Designing a nanobody against a putative Se/S carrier protein-like domain

A tyrosine, the only aromatic residue in the site, sits on a strand of the target, a putative Se/S carrier protein-like domain-containing protein from Carboxydothermus. Nearby lie a helix bearing both charged and hydrophobic side chains and a loop with an arginine and an aspartate. The binder is a nanobody of 126 residues. Every structure and every verdict on binding here comes from computation, not experiment.

The target sequence is: MRELVFLTFPSIHHLLQLEDILKEKSFKFQMIPLPREIRSDCGTCLLIEKEATENILTLAQKQGIPVEGVYPVTDEKKIRFYQKLFSLM

The starting nanobody is: QVQLVESGGGLVQAGDSLRLSCAASGRKTLRIPSGWFRQALGKEREFVAVIIYFNGNTYYTDSVKGRFTISRDNAKNTVYLQMNSLKPEDTAVYYCARSEYYDKYRYSEPEEYQYWGQGTQVTVSS

Folding the sequences together gives this model.
């Protein structure tokens, strides 16, 4: 079972910039509504694989794309829900 | 199971320097914030310094700014705290900590850290 992470951004513009890079490099991700428990100025976040997180953060840094927060998906009641969303792609 | 092990503490005189090390071993974890906290006798654990791996940003509590420097060696999976111009009020048990979370508003809160070392004593005499 894959472990997942939410990435949050200061704005949708920054999220979309990173999304474009992830598409080019064939990283798996999902754009999802910001979970209720997370506070951010942007109401959308990226759902990514935990194993890919450090590589993705390095790409964002190299491209000057700010990441606001990094949150592992750990809520036992919601893990299966987010794993199902992630697998839809 | 992640183990964090501090080293480099000891007894020194005011004005001396020490370098603390925090080596991590065990299960591979995200290395988002890595930091140092300290606890003086009879006081609560307080934030000292943090480094954010993915952007390299560092933050310090006011009382140590300009004297302490946090750094890292990714090849050794080790975080350092260089403590210069030590004062008696720096006397404490120093703990390293690591989190898989990053929240830019709460990185100084001990509750945001999942992994802790056992601590190393730093004693600064007059």
């Amino acid at each position: 079972m894959r472990e997942l992470v939410f990435l949050t951004f200061p704005s949708i513009h920054h999220l979309l910039q990173l999304e474009d890079i992830l598409k080019e490099k064939s990283f798996k991700f999902q754009m999802i509504p910001l979970p209720r428990e997370i506070r951010s100025d942007c109401g959308t976040c990226l759902l990514i694989e935990k194993e890919a997180t450090e590589n993705i953060l390095t790409l964002a840094q190299k491209q000057g794309i700010p990441v606001e927060g990094v949150y592992p998906v750990t809520d036992e009641k919601k893990i299966r829900f987010y794993q199902k969303l992630f697998s839809l792609m | 199971q992640v183990q964090l092990v501090e080293s480099g503490g000891g007894l020194v005189q005011a004005g001396d320097s020490l370098r603390l090390s925090c080596a991590a071993s065990g299960r591979k974890t995200l290395r988002i914030p890595s930091g140092w906290f300290r606890q003086a006798l009879g006081k609560e654990r307080e934030f000292v310094a943090v480094i954010i791996y993915f952007n390299g940003n560092t933050y310090y509590t006011d009382s140590v700014k300009g004297r302490f420097t946090i750094s890292r060696d990714n090849a050794k999976n080790t975080v350092y705290l260089q403590m210069n111009s030590l004062k008696p009020e720096d006397t404490a048990v120093y703990y390293c900590a690591r989190s898989e979370y990053y929240d830019k508003y709460r990185y100084s809160e001990p509750e945001e850290y999942q992994y802790w070392g056992q601590g190393t004593q730093v004693t600064v005499s007059s």

Numbering runs sequentially along each chain and follows no antibody scheme. In the starting model, the binder's CDR1 meets the target helix: L30 rests against K50 and T53, R31 forms a salt bridge and a backbone hydrogen bond with E54, and R27 sits close to the like charge of K50. The binder's I32 touches target V70, and F54 in CDR2 touches target L57. In CDR3, E100 pairs with target K50, while residues 101 to 104 follow the target strand from E68 to P72, which includes the tyrosine, Y71. Each mutant is made from the running best and compared with it, beginning with this design.

The first mutant changes Y to I at position 102, in CDR3, and is predicted to bind far more weakly. The tyrosine lies against target E68 and V70, and its backbone hydrogen-bonds to that of V70. With isoleucine, the complex cannot be modelled reliably. Isoleucine has the same backbone groups, so the likely problem is that its branched side chain fits the strand less well than a flat ring.

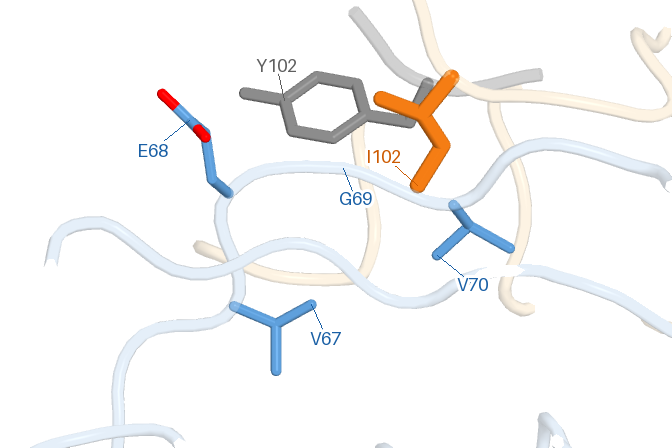
Y to I at position 102 near target V67, E68, G69 and V70, with the old side chain gray, the new one orange and target residues blue. Dashes in these pictures mark polar contacts in a single prediction; the description keeps to bonds found in a majority of the models.

With F to S at position 54, in CDR2, predicted affinity is lower. The phenylalanine covers target L57 on the helix, whereas the serine mutant has no dependable placement on the target. A small polar side chain probably leaves that hydrophobic surface uncovered.

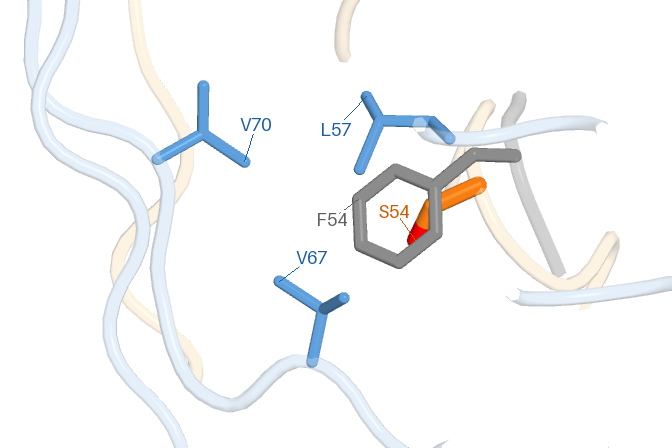
F to S at position 54, laid onto the earlier design's pose, beside target L57, V67 and V70.

The next mutant combines I to S at position 32, in CDR1, with Y to M at position 101, in CDR3. The predicted effect is strongly negative. Beforehand, I32 touches target V70 and Y101 lies against target Y71 and P72; afterwards, the binding arrangement is uncertain. Putting serine beside a valine plausibly costs hydrophobic contact, but the two substitutions cannot be judged separately.

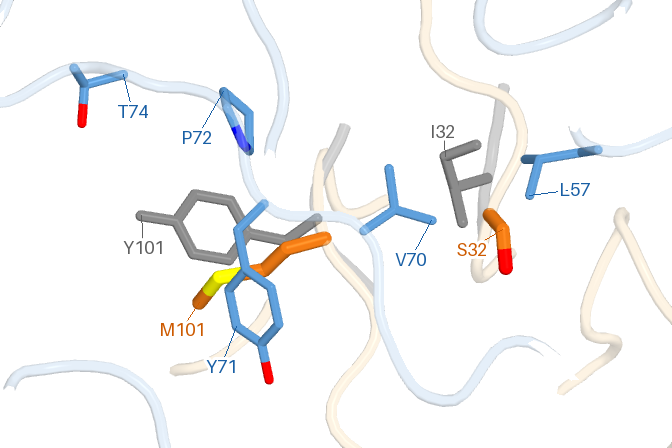
I to S at position 32 and Y to M at position 101, with target L57, V70, Y71, P72 and T74.

Changing D to F at position 103, in CDR3, is predicted to be highly deleterious. The aspartate both rests against target Y71 and hydrogen-bonds to it, while the phenylalanine mutant yields no trustworthy model of the complex. Pairing one ring with another can look attractive, but phenylalanine gives up the hydrogen bond and may be too bulky here.

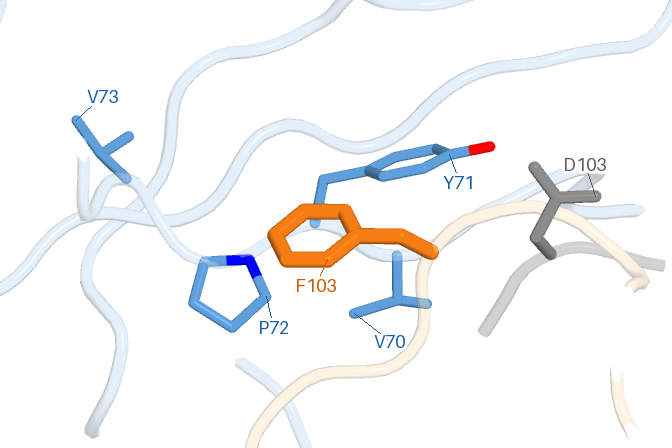
D to F at position 103, laid onto the earlier design's pose, with target V70, Y71, P72 and V73.

A mutant with Y to R at position 101 is predicted to bind far more tightly, and it becomes the running best. The tyrosine touches target Y71 and P72, but the arginine keeps only Y71, and the binder's Y102 also loses its side-chain contact with V70. These contacts do not explain the gain. Arginine may sit well against an aromatic ring, or the loop may simply settle better without the tyrosine.

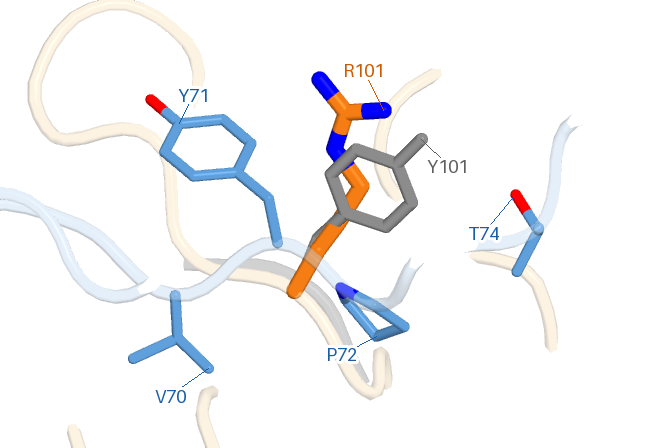
Y to R at position 101, with target V70, Y71, P72 and T74.

On this background, Y to G at position 102 gives much lower predicted affinity. The tyrosine here touches target E68 and keeps its backbone hydrogen bond to V70; with glycine, no reliable complex emerges. Glycine removes the side chain and loosens the backbone. Together with the isoleucine result, this suggests that the ring helps hold the loop against the strand.

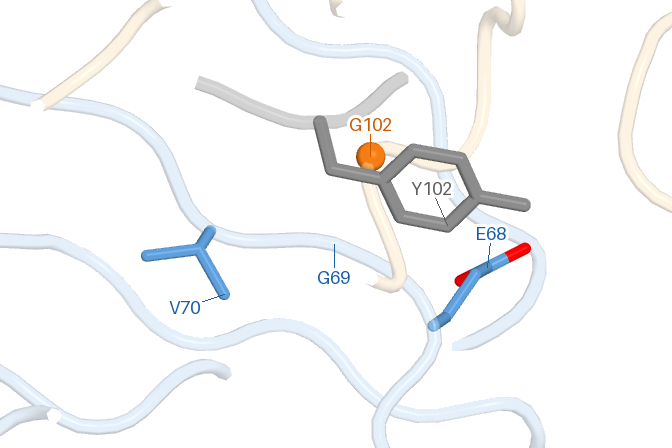
Y to G at position 102, beside target E68, G69 and V70.

Two substitutions come together next, F to W at position 54 and Q to A at position 114, in CDR3. The pair is predicted to be beneficial, and both are carried forward. In the preceding model F54 touches target L57, V67 and V70, while in this one W54 touches only L57. Position 114 has no lasting contact with the target as either residue. A larger ring could suit this hydrophobic patch, but the contacts show no gain, and neither substitution is tested alone.

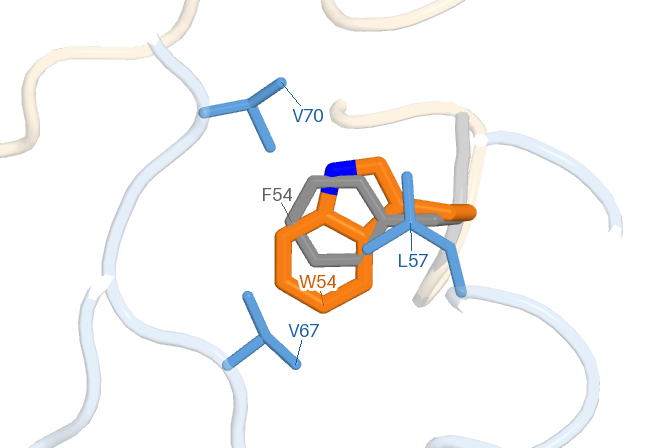
F to W at position 54, with target L57, V67 and V70.

For P to A at position 33, in CDR1, the predicted effect is positive, making this mutant the running best. Neither residue makes a steady contact with the target. Elsewhere, the binder's Y105 gains a hydrogen bond to target D41, and Y102 loses contact with E68. Proline restricts the backbone, so replacing it may let the neighbouring loops shift, an indirect effect that can only be inferred.

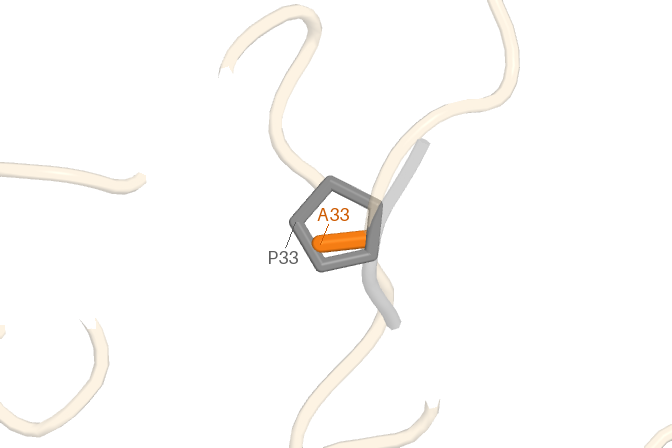
P to A at position 33, with no target residue close enough to be drawn.

The following mutant carries E to I at position 100 and Y to F at position 105, both in CDR3, and is predicted to bind worse. The glutamate's salt bridge with target K50 gives way to an isoleucine contact with P72. The phenylalanine still lies against target R39 but, lacking the hydroxyl, makes no hydrogen bond to D41. Each substitution removes a polar interaction, and either or both could be responsible.

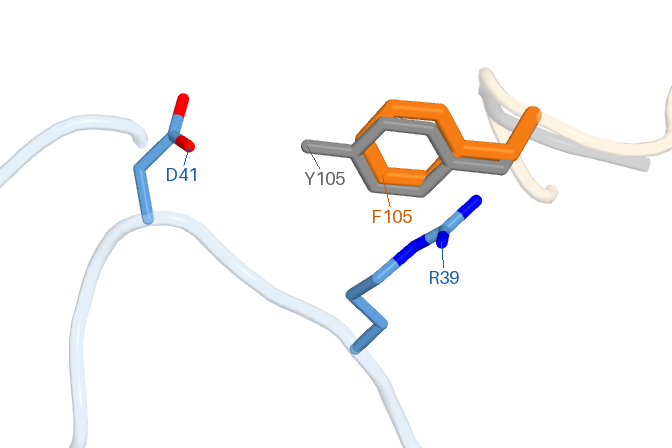
Y to F at position 105, beside target R39 and D41.

Substituting Y to H at position 102 lowers predicted affinity. Histidine keeps the backbone hydrogen bond to target V70, and the binder's R101 gains contact with P72, but D103 loses its hydrogen bond to Y71. Unlike isoleucine or glycine, the smaller ring preserves the strand pairing in the model, though it seems to position the neighbouring residues less well than tyrosine does.

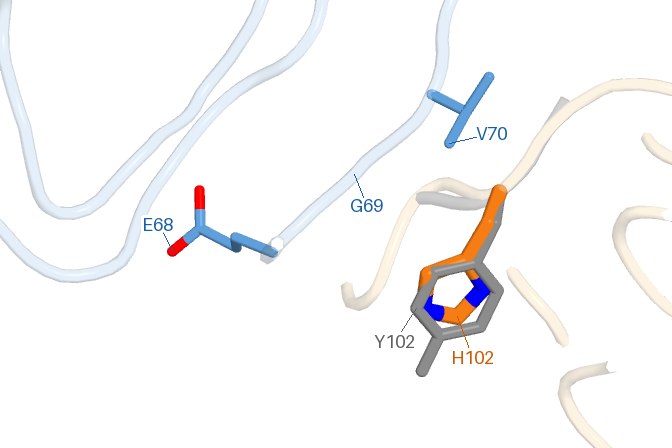
Y to H at position 102, with target E68, G69 and V70.

I to L at position 32 is predicted to be deleterious. Both isomers touch target V70, and the binder's Y102 even gains contacts with E68 and V70, but E100 loses its salt bridge to K50. Moving the branch point of the side chain may shift the loops enough to break that pair. Equal size and hydrophobicity do not guarantee an equal fit.

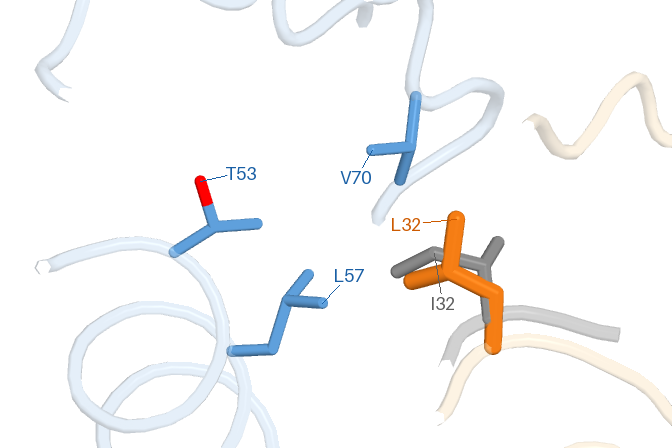
I to L at position 32, with target T53, L57 and V70.

With K to V at position 104, in CDR3, the nanobody is predicted to bind more weakly. In the running best, the lysine forms salt bridges with target D41 and E68 and also lies against E68. Valine retains only the nonpolar contact. The binder's Y102 picks up E68, while Y105 loses its hydrogen bond to D41. A long, positive side chain appears well matched to the space between these acidic residues.

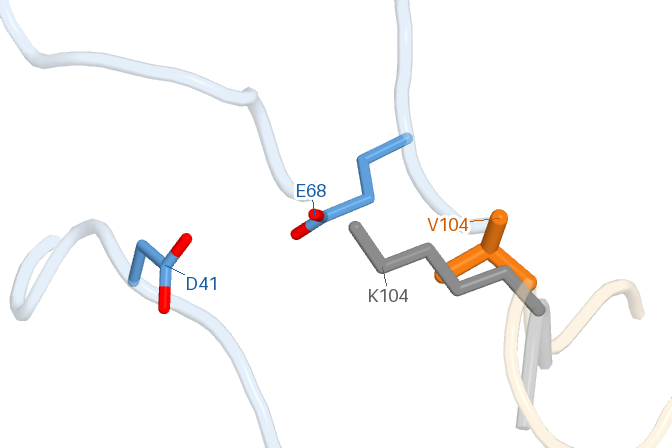
K to V at position 104, beside target D41 and E68.

Another mutant pairs I to V at position 32 with D to E at position 103, and its predicted affinity is lower. Valine still touches target V70. Glutamate still touches target Y71 but lacks the aspartate's hydrogen bond. The binder's R101 gains P72, whereas the salt bridge from K104 to E68 and the hydrogen bond from Y105 to D41 both disappear. Each substitution alters a side chain by just one carbon, so the fit seems exacting, although the loss cannot be assigned to either one.

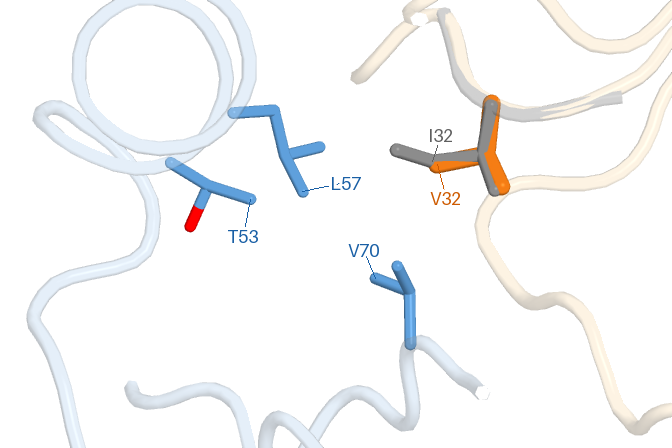
I to V at position 32, with target T53, L57 and V70.

For E to N at position 100, the predicted effect is large and negative. The salt bridge with target K50 is gone, and the nanobody adopts a different pose in which the asparagine only grazes target P66 and V67. Asparagine is shorter and uncharged. As with the earlier isoleucine, the result fits the idea that an acid here helps secure the binder to the helix.

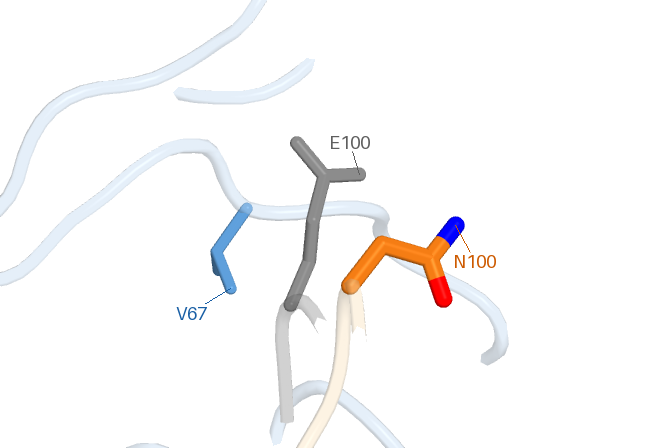
E to N at position 100, with the old binder laid onto the new pose and target V67 drawn.

R to G at position 101 is predicted to be roughly neutral, and the running best keeps its arginine. The contact with target Y71 is lost, the glycine only brushes V70 and P72, and the binder's Y105 loses its hydrogen bond to D41. Since the whole side chain can go with so little effect, the earlier gain at this position may owe more to removing tyrosine than to adding arginine.

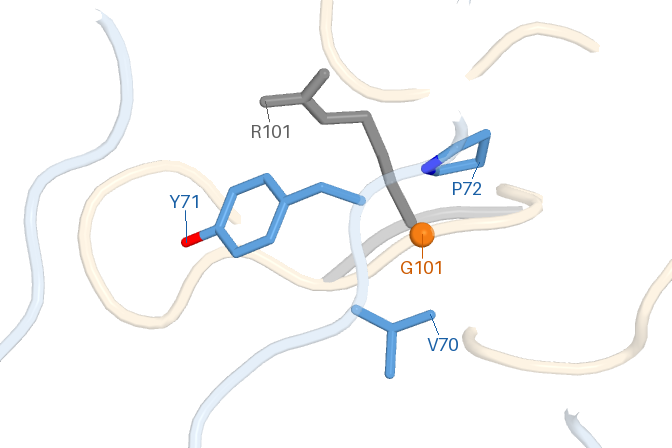
R to G at position 101, with target V70, Y71 and P72.

A mutant with D to P at position 103 is predicted to bind far worse. Where the aspartate touches and hydrogen-bonds to target Y71, the proline leaves the placement of the binder unresolved. It cannot reproduce the side-chain hydrogen bond and may distort the backbone next to the strand pairing. None of the replacements tried here seems to match the aspartate's short polar reach.

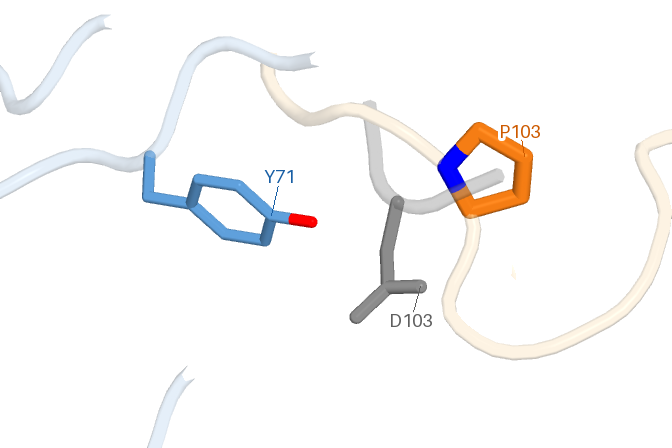
D to P at position 103, beside target Y71.

The best design overall carries P to A at position 33, F to W at position 54, Y to R at position 101 and Q to A at position 114. It is predicted to bind far more tightly than the starting nanobody, and its interface is modelled with confidence. In this final model, W54 touches target V67 and V70 as well as L57.

The final sequence is: QVQLVESGGGLVQAGDSLRLSCAASGRKTLRIASGWFRQALGKEREFVAVIIYWNGNTYYTDSVKGRFTISRDNAKNTVYLQMNSLKPEDTAVYYCARSERYDKYRYSEPEEYAYWGQGTQVTVSS

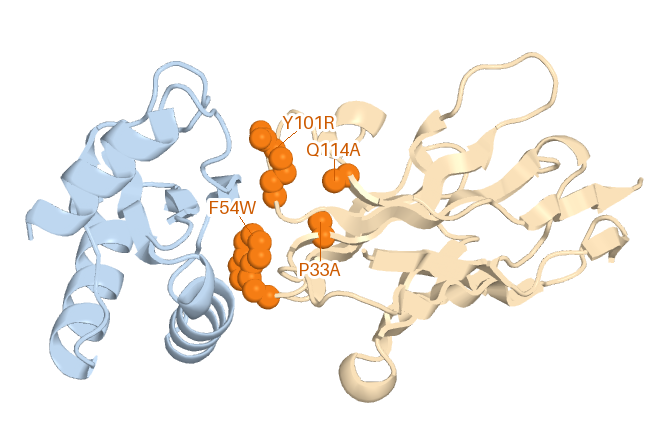
The whole final complex, with the target pale blue, the binder pale orange and the side chains that differ from the start as orange spheres.

The predictions favor a binder whose CDR3 follows the target strand, with tyrosine at 102 pairing its backbone with target V70 and aspartate at 103 hydrogen-bonding to target Y71. On either side they favor complementary charges: glutamate at 100 for target K50, and lysine at 104 for target D41 and E68. The hydrophobic patch of target L57, V67 and V70 is best served by a large aromatic at 54 and isoleucine at 32. The binder's L30 and R31 on the helix and Y105 near target R39 and D41 complete the modelled interface, though none is varied alone.

Position 101 accepts arginine or glycine, and alanine is preferred to proline at 33. The predictions weigh against tyrosine at 101, a small polar residue at 54, loss of the ring at 102, a bulky or rigid residue at 103, and neutral side chains at 100 or 104. Even conservative substitutions at 32 and 102 call for caution, because the models lose polar contacts elsewhere when those side chains change.